The starting design is a 68-residue minibinder that lays two helices against its target, a DNA-directed RNA polymerase subunit from Euteleostomi (the sequence may be just one domain of it).

Target sequence: MFVLVEMRDTVRIPPWSFQRPLNEAVAEELNKKLANKVVYNVGLCICLYDITKLEDSYIFPGDGASHTKVHFRYVVFHPFLDEILLGKIKGCSAEGVHVSLGFFDDILIPPESLQQPAKFDEAEQVWVWEYETDEGTHDLYMDQGEEIRFRVTDEVFVDTSPSGPSADKEAPGTGAAAAPPAGAEDAAQQKESPYTLIGSVSEPGLGLLSWWNN

Starting binder: QPLSPSQRTFARLVIPEFRQQFELFREIGDYSPKVREQGRESYRMMRDMMPDNREAQEVRALIRREFQ

Predicted structure:
């Protein structure tokens, strides 16, 4: 679930921090830039592990700040595929079950990866596993706050590069129709997570902990 | 000696989450051999990065018992 990633960056230290030990000032700036941020194709950055090299600093004319190229290692959340994780149900939507690890919330278990047969109760906004026995149907609800085991089946990184006034079209086939309203396009971009995990609970022993307690 | 902010985050978030995840990995008996070996390599790497404090030593000892 956690990995150590080697990184390089140039860190700007403002003049009012010049009297601090350089390692401490650099570490603070790295964490401001990276902590709780997603790096594309790398994962969710958690905290600095160590600084492995500080190159020579220099001060840009007119800026007054020092700039130092730094080699460092960062602790990153990046689970391997097929890893089984434990989280809590954050909620449900028509798109599936949303799960949280506390420090990371962009986890989706899509409807096809739930225990089958599954039904979405639109009134209660909850997914239900409708399992049958010889004596009838039993409904098992996937309630918010319940602990859930899931297998990581896929990951999605989204390039969050700023879009200009004419962002790239997201829907194919809009070339013949009128362009979508700018507000709709902005809203869609605001909902998009830079890093999403896709999970599955369809296998025995997965899903809510109460389902499989020995 | 006081912990740095990063060392504090490591101790308060990374170590507890990693410990919980390692216990889960041990409990699950039906990982494929390929996935189990990938997980063992990941946990060995994280073991070797654990700081020298009591909570990390407990995690390190737990991993040692499982893989030895």
């Amino acid at each position: 679930m956690f990995v150590l990633v080697e990184m390089r960056d140039t860190v700007r230290i403002p003049p009012w921090s010049f009297q601090r030990p350089l390692n401490e000032a650099v570490a603070e700036e790295l964490n401001k830039k990276l902590a709780n941020k997603v790096v594309y194709n790398v994962g969710l950055c958690i905290c600095l592990y160590d600084i492995t090299k500080l190159e020579d600093s220099y001060i840009f004319p007119g800026d007054g700040a020092s700039h130092t190229k730094v080699h460092f290692r960062y602790v990153v959340f990046h689970p391997f595929l097929d890893e089984i994780l434990l989280g809590k149900i954050k909620g449900c939507s028509a798109e599936g079950v949303h799960v949280s690890l506390g420090f990371f919330d962009d986890i989706l278990i899509p409807p096809e990866s739930l225990q089958q047969p599954a039904k979405f109760d639109e009134a209660e906004q909850v997914w239900v596993w409708e399992y049958e026995t010889d004596e009838g149907t039993h409904d098992l609800y996937m309630d918010q706050g319940e602990e859930i085991r899931f297998r990581v089946t896929d990951e999605v990184f989204v390039d969050t590069s700023p879009s200009g006034p004419s962002a790239d079209k997201e829907a194919p086939g809009t070339g013949a129709a009128a362009a979508p309203p700018a507000g709709a396009e902005d809203a869609a971009q605001q909902k998009e997570s830079p890093y999403t995990l896709i999970g599955s609970v369809s296998e025995p022993g997965l899903g809510l902990l109460s389902w499989w307690n020995n | 000696q006081p912990l740095s902010p990063s060392q504090r985050t490591f101790a308060r978030l990374v170590i507890p989450e990693f410990r919980q995840q390692f216990e889960l990995f041990r409990e699950i008996g039906d990982y494929s051999p390929k996935v189990r070996e990938q997980g063992r390599e990941s946990y060995r790497m994280m073991r070797d990065m654990m700081p020298d404090n009591r909570e990390a030593q407990e995690v390190r000892a737990l991993i040692r018992r499982e893989f030895q």

All structures here are predictions, and changes in binding are computed from them rather than measured.

The binder's first helix makes most of the contacts. At one end, its Ser6 hydrogen-bonds to the target's Asn31. In the middle, its Phe10, Leu13 and Val14 cover a largely nonpolar patch formed by the target's Phe2, Cys47, Tyr49, Val75 and Phe103. Farther along, its Leu24 rests on the target's Ile84 and Leu85, and its Glu27 forms a salt bridge with the target's Arg149. The second helix adds three methionines near the start of the target chain.

Each round alters the current lead, the best design so far, and is judged against it.

## Round 1: L13H

Would you expect L13H to loosen the binder's hold on the target?

Result: Yes, the predicted hold is much looser.

Leu13, in the first helix, lies against the target's Phe103, whereas histidine finds no stable partner. The binder's Phe10 and Val14 also lose the target's Val75. A polar ring probably suits this greasy patch poorly, and new contacts with the target's Leu86 and Phe2 do not compensate. The starting design remains the lead.

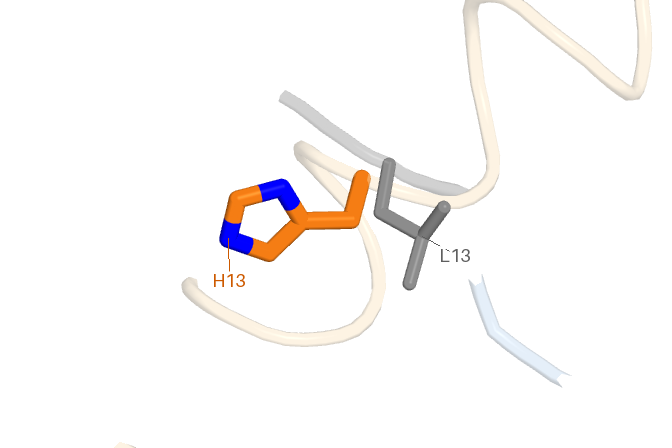
L13H, with the old binder overlaid on the new pose and no target residue near enough to draw; close-ups show the old side chain in gray, the new in orange and target residues in blue. Throughout, dashed lines are the polar contacts of just the one model drawn; the description keeps to bonds found in a majority of the models.

## Round 2: D30S

Does D30S undermine what the current lead already does well?

Result: Yes, modelled binding weakens.

Neither aspartate nor serine at this binder loop position keeps a contact with the target. Elsewhere, the binder's Gln21 and Tyr43 both lose hydrogen bonds to the target's Glu83. The aspartate may help position the helices, though that is only an inference. Asp30 stays.

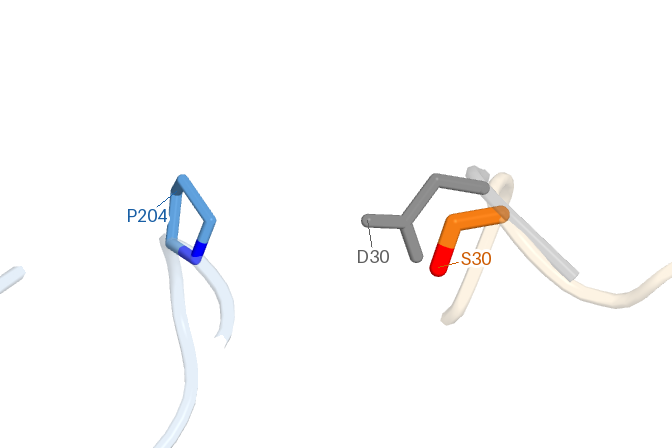
D30S, shown with the target's Pro204.

## Round 3: R44L

R44L: keep or toss, as far as binding goes?

Result: Keep; predicted binding improves.

Position 44, in the second helix, has no lasting target contact as arginine or as leucine. The only addition is between the binder's Gln21 and the target's Leu85, so the contacts leave the gain largely unexplained. R44L enters the lead.

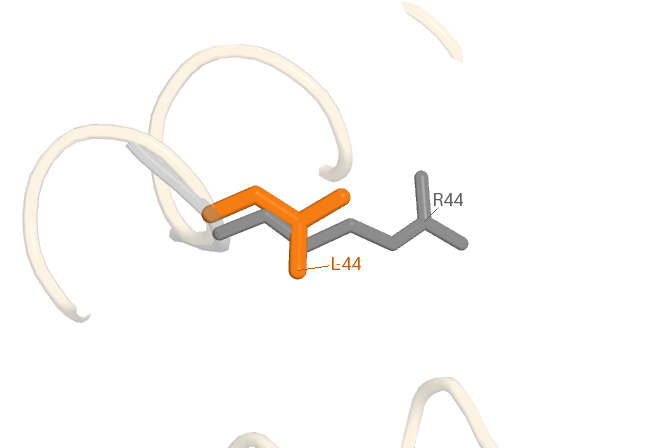
R44L, with no target residue close enough to draw.

## Round 4: L24A

Is L24A good or bad for binding?

Result: Bad, according to the prediction.

The binder's Leu24 reaches the target's Ile84, Leu85 and Arg149. Alanine trades all three for Leu86, and the binder's Gln21 and Tyr31 lose their hydrogen bonds to the backbone of the target's Ile84. A methyl group seems too small to fill this site, so Leu24 is retained.

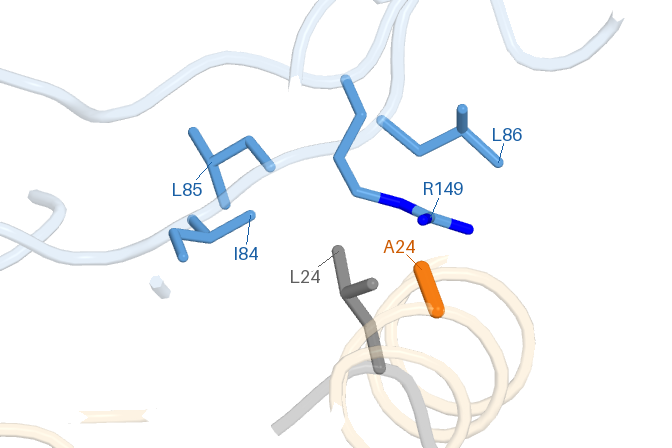
L24A beside the target's Ile84, Leu85, Leu86 and Arg149.

## Round 5: M46I

How would you classify the effect of M46I on affinity: enhancing, neutral or detrimental?

Result: Detrimental to computed affinity.

Met46, in the second helix, sits against the target's Phe2. Isoleucine keeps that contact and adds the target's Val3, so touching more residues is no guarantee of improvement. Its stiff, branched shape may fit less comfortably than a flexible methionine. The lead is unchanged.

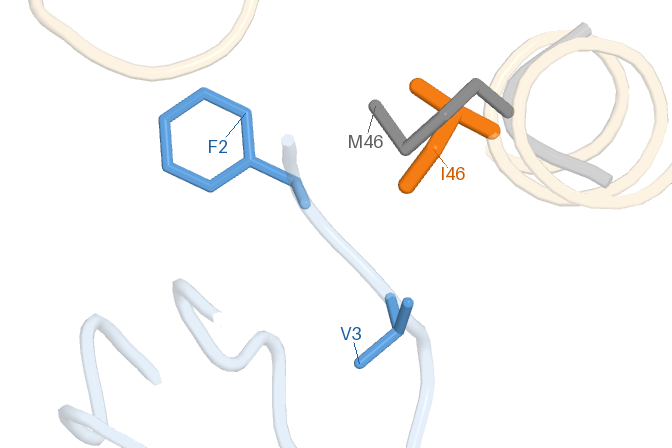
M46I with the target's Phe2 and Val3.

## Round 6: G39A

True or false: the G39A variant binds less tightly than the current lead.

Result: False; it is predicted to bind more tightly.

Gly39, in the second helix, only grazes the target's Phe80. Alanine settles against that ring, as does the binder's Ser42, while the binder's Val35 lets go of it. The added methyl probably fills a small gap, and alanine also favors a helix more than glycine does. G39A joins R44L in the lead.

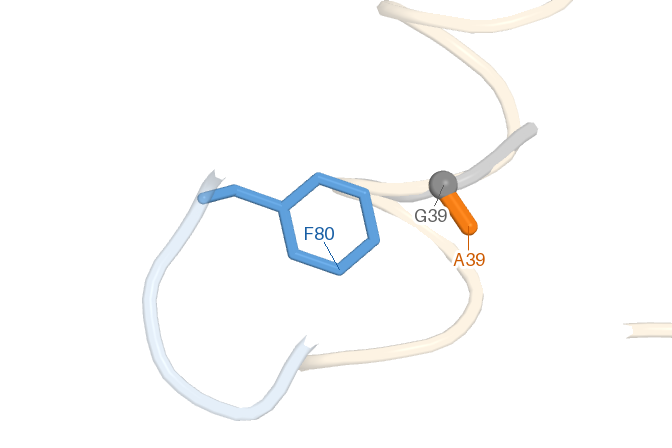
G39A next to the target's Phe80.

## Round 7: F18W and Y43F

Would you expect F18W and Y43F together to loosen the binder's grip?

Result: Yes, the modelled grip loosens.

Phe18, in the first helix, brushes the target's Met1 and Phe2, while Tyr43, in the second, leans on the target's Phe80 and hydrogen-bonds to Glu83. Neither new residue holds a target contact. Phenylalanine lacks the hydroxyl for that bond, and tryptophan may be too bulky, but the pair cannot tell us which matters more. Both replacements are dropped.

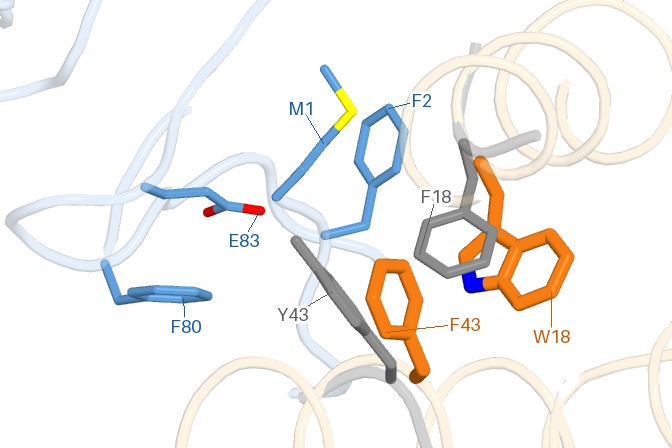
F18W and Y43F with the target's Met1, Phe2, Phe80 and Glu83.

## Round 8: M46L

Does M46L undercut the current lead's interface?

Result: Yes, predicted binding falls sharply.

Leucine loses the contact that Met46 makes with the target's Phe2. The binder's Leu13 also leaves that ring, and its Tyr43 loses the bond to the target's Glu83. With both branched substitutes faring worse, methionine's long, unbranched shape seems to matter beyond simple hydrophobicity. Met46 stays.

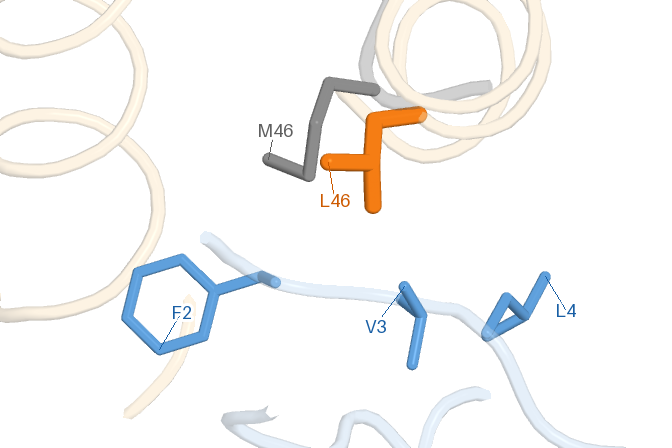
M46L near the target's Phe2, Val3 and Leu4.

## Round 9: Y43H

For binding, should Y43H be kept or tossed?

Result: Tossed; computed binding worsens.

Histidine retains neither of the binder tyrosine's contacts, with the target's Phe80 and Glu83, and nothing else changes. Although it can form hydrogen bonds, it is probably too short here. Tyrosine offers a ring and a far-reaching hydroxyl together, a combination that phenylalanine also lacks.

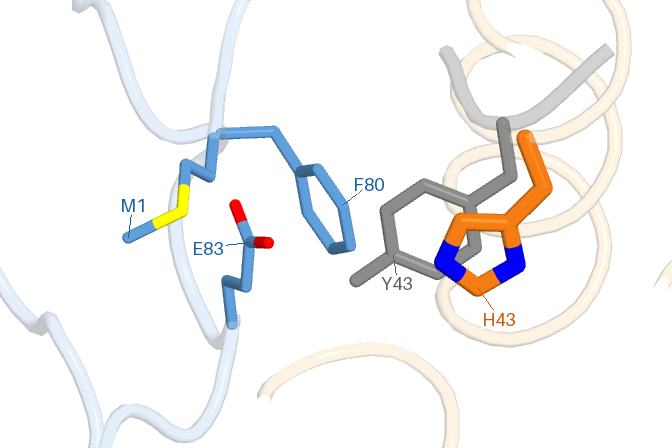
Y43H with the target's Met1, Phe80 and Glu83.

## Round 10: L13D and L24M

Good or bad for binding: L13D combined with L24M?

Result: Very bad, in the model.

At binder position 24, methionine touches the same target residues as leucine does in the lead: Ile84, Leu85, Leu86 and Arg149. Asp13, however, loses the target's Phe2 and Phe103, and the whole binder shifts. A charge facing aromatic rings is the likelier culprit, in line with L13H, although neither replacement is tested alone. Neither is carried forward.

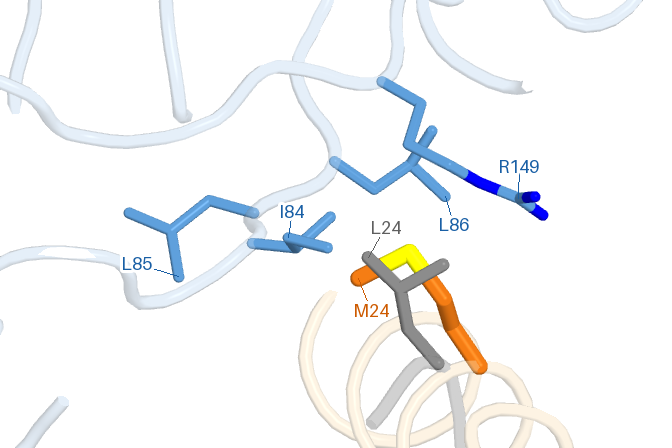
L24M among the target's Ile84, Leu85, Leu86 and Arg149.

## Round 11: M45F

Is M45F enhancing, neutral or detrimental for affinity?

Result: Strongly detrimental to predicted affinity.

Met45, in the second helix, spans the target's Val3 and Leu4. Phenylalanine reaches only Leu4, and the binder's Leu13 slips off the target's Phe2. A rigid ring may be unable to follow this strand as methionine does. The lead keeps Met45.

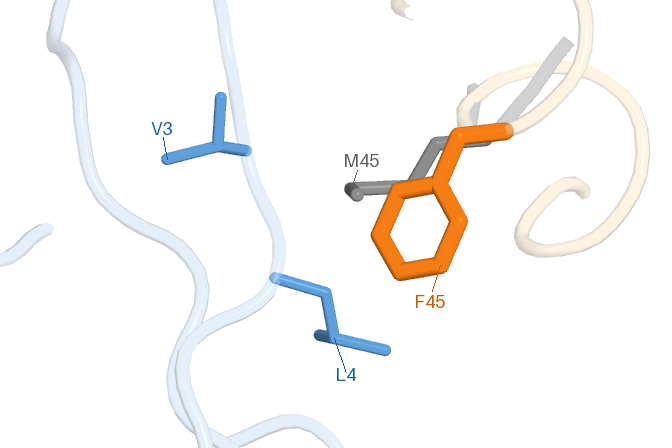
M45F against the target's Val3 and Leu4.

## Round 12: F10P

True or false: F10P gives a weaker binder than the current lead.

Result: True; it is predicted to be far weaker.

The binder's Phe10 covers the target's Cys47, Tyr49 and Val75, but proline touches only Ile46 and Cys47. The binder moves, and its Ser6 and Thr9 lose their contacts. Proline removes a large ring and cannot donate a backbone hydrogen bond, so it likely harms both the packing and the first helix. It is discarded.

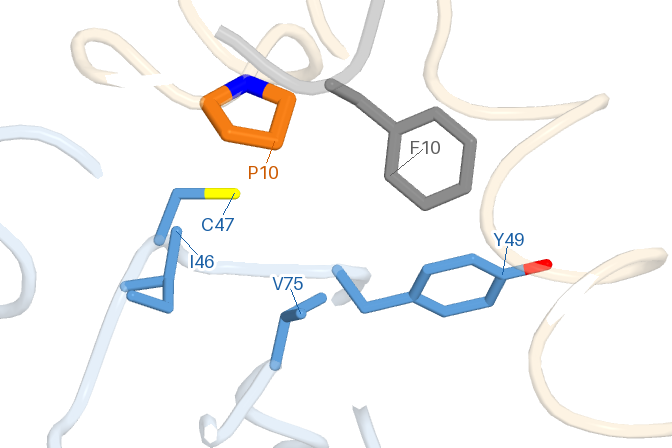
F10P with the target's Ile46, Cys47, Tyr49 and Val75.

## Round 13: S6G

Would you expect S6G to slacken the hold on the target?

Result: Yes, the computed hold slackens greatly.

Ser6, early in the first helix, hydrogen-bonds to the target's Asn31 and nestles against Leu48. Glycine does neither and merely skims the target's Cys47, while the binder's Leu13 loses both aromatic partners. The small hydroxyl appears to anchor this end of the helix, and Ser6 stays.

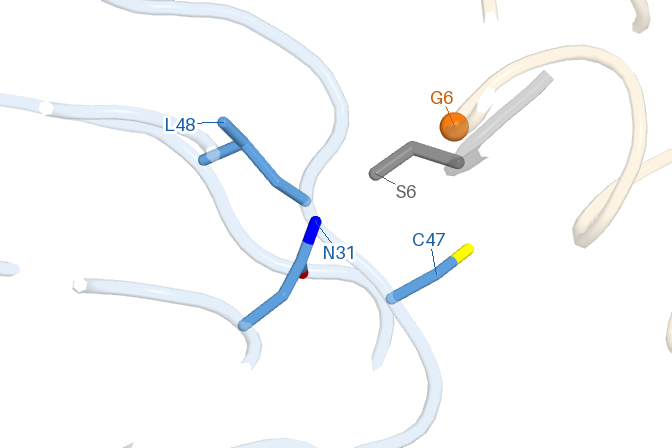
S6G near the target's Asn31, Cys47 and Leu48.

## Round 14: D48Y and D52G

Do D48Y and D52G together undermine the current lead?

Result: No, they build on it, with stronger predicted binding.

Asp48, in the second helix, hardly reaches the target's Tyr49, whereas tyrosine lies against both Tyr49 and Asp50. Binder loop position 52 has no steady contact before or after. The binder's Ser6 and Gln20 gain hydrogen bonds to the backbone of the target's Leu48 and Leu86, respectively, though some nonpolar contacts disappear.

The new ring may help, as may shedding negative charge near the target's Asp50, but the credit belongs to the pair. Both enter the lead.

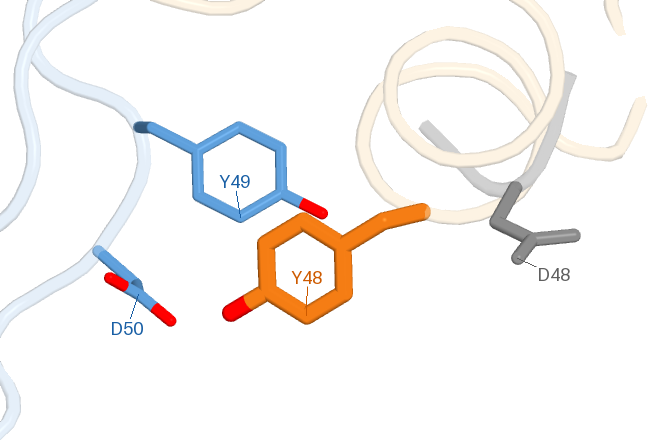
D48Y with the target's Tyr49 and Asp50, the old binder overlaid on the new pose.

## Round 15: Q38F

Q38F: worth keeping for binding, or one to toss?

Result: Either; predicted binding is about the same.

In the lead, the binder's Gln38 touches the target's Met1 and hydrogen-bonds to its backbone and to Glu83. Phenylalanine instead packs among the target's Met1, Phe2 and Phe80. Nonpolar contact apparently offsets the lost bonds, and with no gain, Gln38 remains.

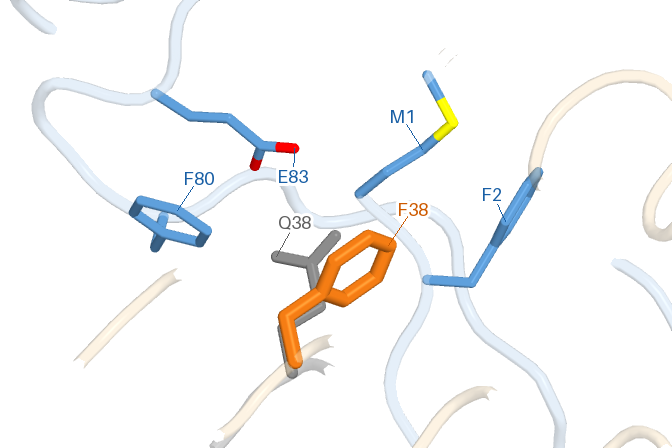
Q38F with the target's Met1, Phe2, Phe80 and Glu83.

## Round 16: Q20F

Is Q20F good or bad for binding?

Result: Neither; modelled binding holds roughly level.

Gln20, in the first helix, touches the target's Leu86 and hydrogen-bonds to its backbone. Phenylalanine gives up both without finding another partner, which suggests that these contacts contribute little. The lead stays as it is.

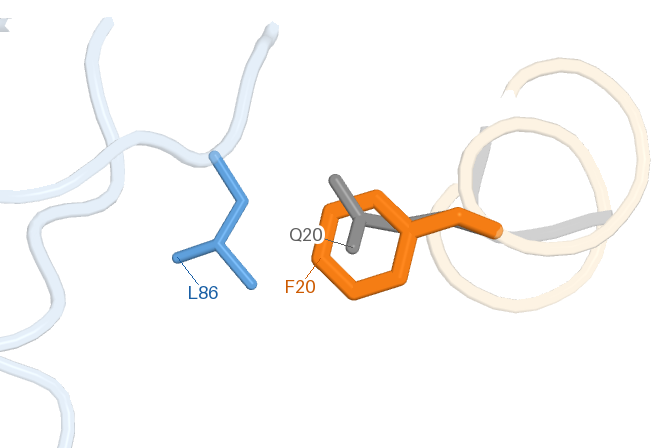
Q20F beside the target's Leu86.

## Round 17: L44E

Would you class L44E as enhancing, neutral or detrimental?

Result: Neutral for computed affinity.

Leucine and glutamate at this binder position both just brush the target's Tyr49. Since such different side chains perform alike, the earlier gain from R44L may owe more to removing arginine than to adding leucine. Leu44 is retained.

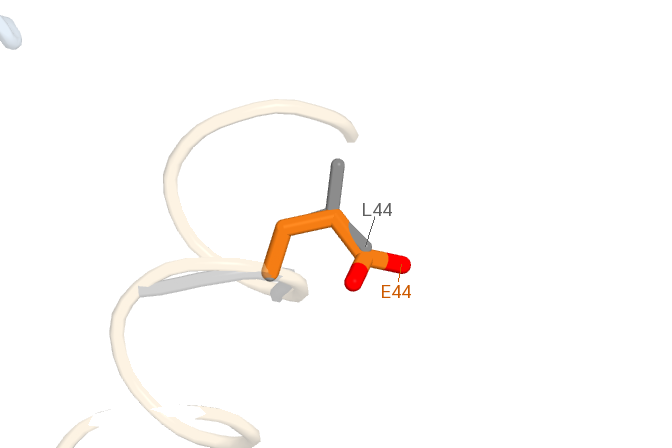
L44E, with no target residue within drawing range.

## What this target wants

The best design is the lead from round 14, carrying G39A, R44L, D48Y and D52G. It is predicted to bind far better than the starting design, with a confidently modelled interface.

Final binder: QPLSPSQRTFARLVIPEFRQQFELFREIGDYSPKVREQARESYLMMRYMMPGNREAQEVRALIRREFQ

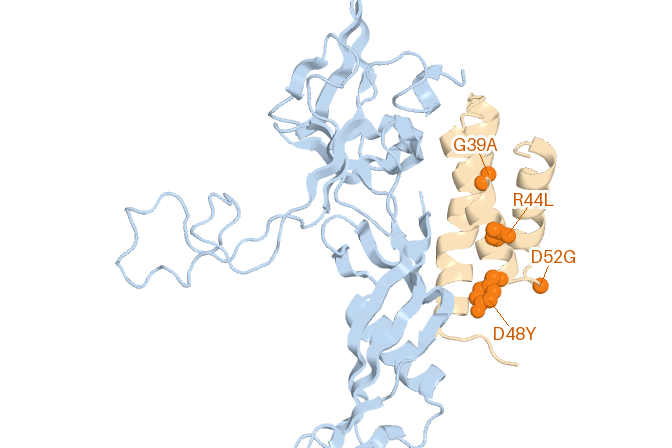
The final complex, with the target in pale blue, the binder in pale orange and side chains that differ from the start as orange spheres.

On the binder's first helix, the predictions favor Ser6 bonding to the target's Asn31, Phe10 over its Cys47 and Val75, and Leu13 against its Phe2 and Phe103. Position 24 does better with leucine's bulk than with alanine beside the target's Ile84 and Leu85. The binder's Gln21 and Glu27 supply polar links to the target's Glu83 and Arg149, though neither was varied.

On the second helix, they favor flexible methionines at 45 and 46, alanine at 39, tyrosine at 43, and Tyr48 facing the target's Tyr49 and Asp50, tested only alongside Gly52. Ala39, Tyr43 and Met46 are not among the final model's steady contacts, so part of their value may be indirect. Binder positions 20, 38 and 44 tolerate the late substitutions tried there.

The predictions argue against polar or charged residues at binder position 13, glycine at 6, proline at 10, a rigid ring at 45, branched chains at 46 and arginine at 44. They also favor leaving Asp30 in its loop, even though it has no lasting contact with the target.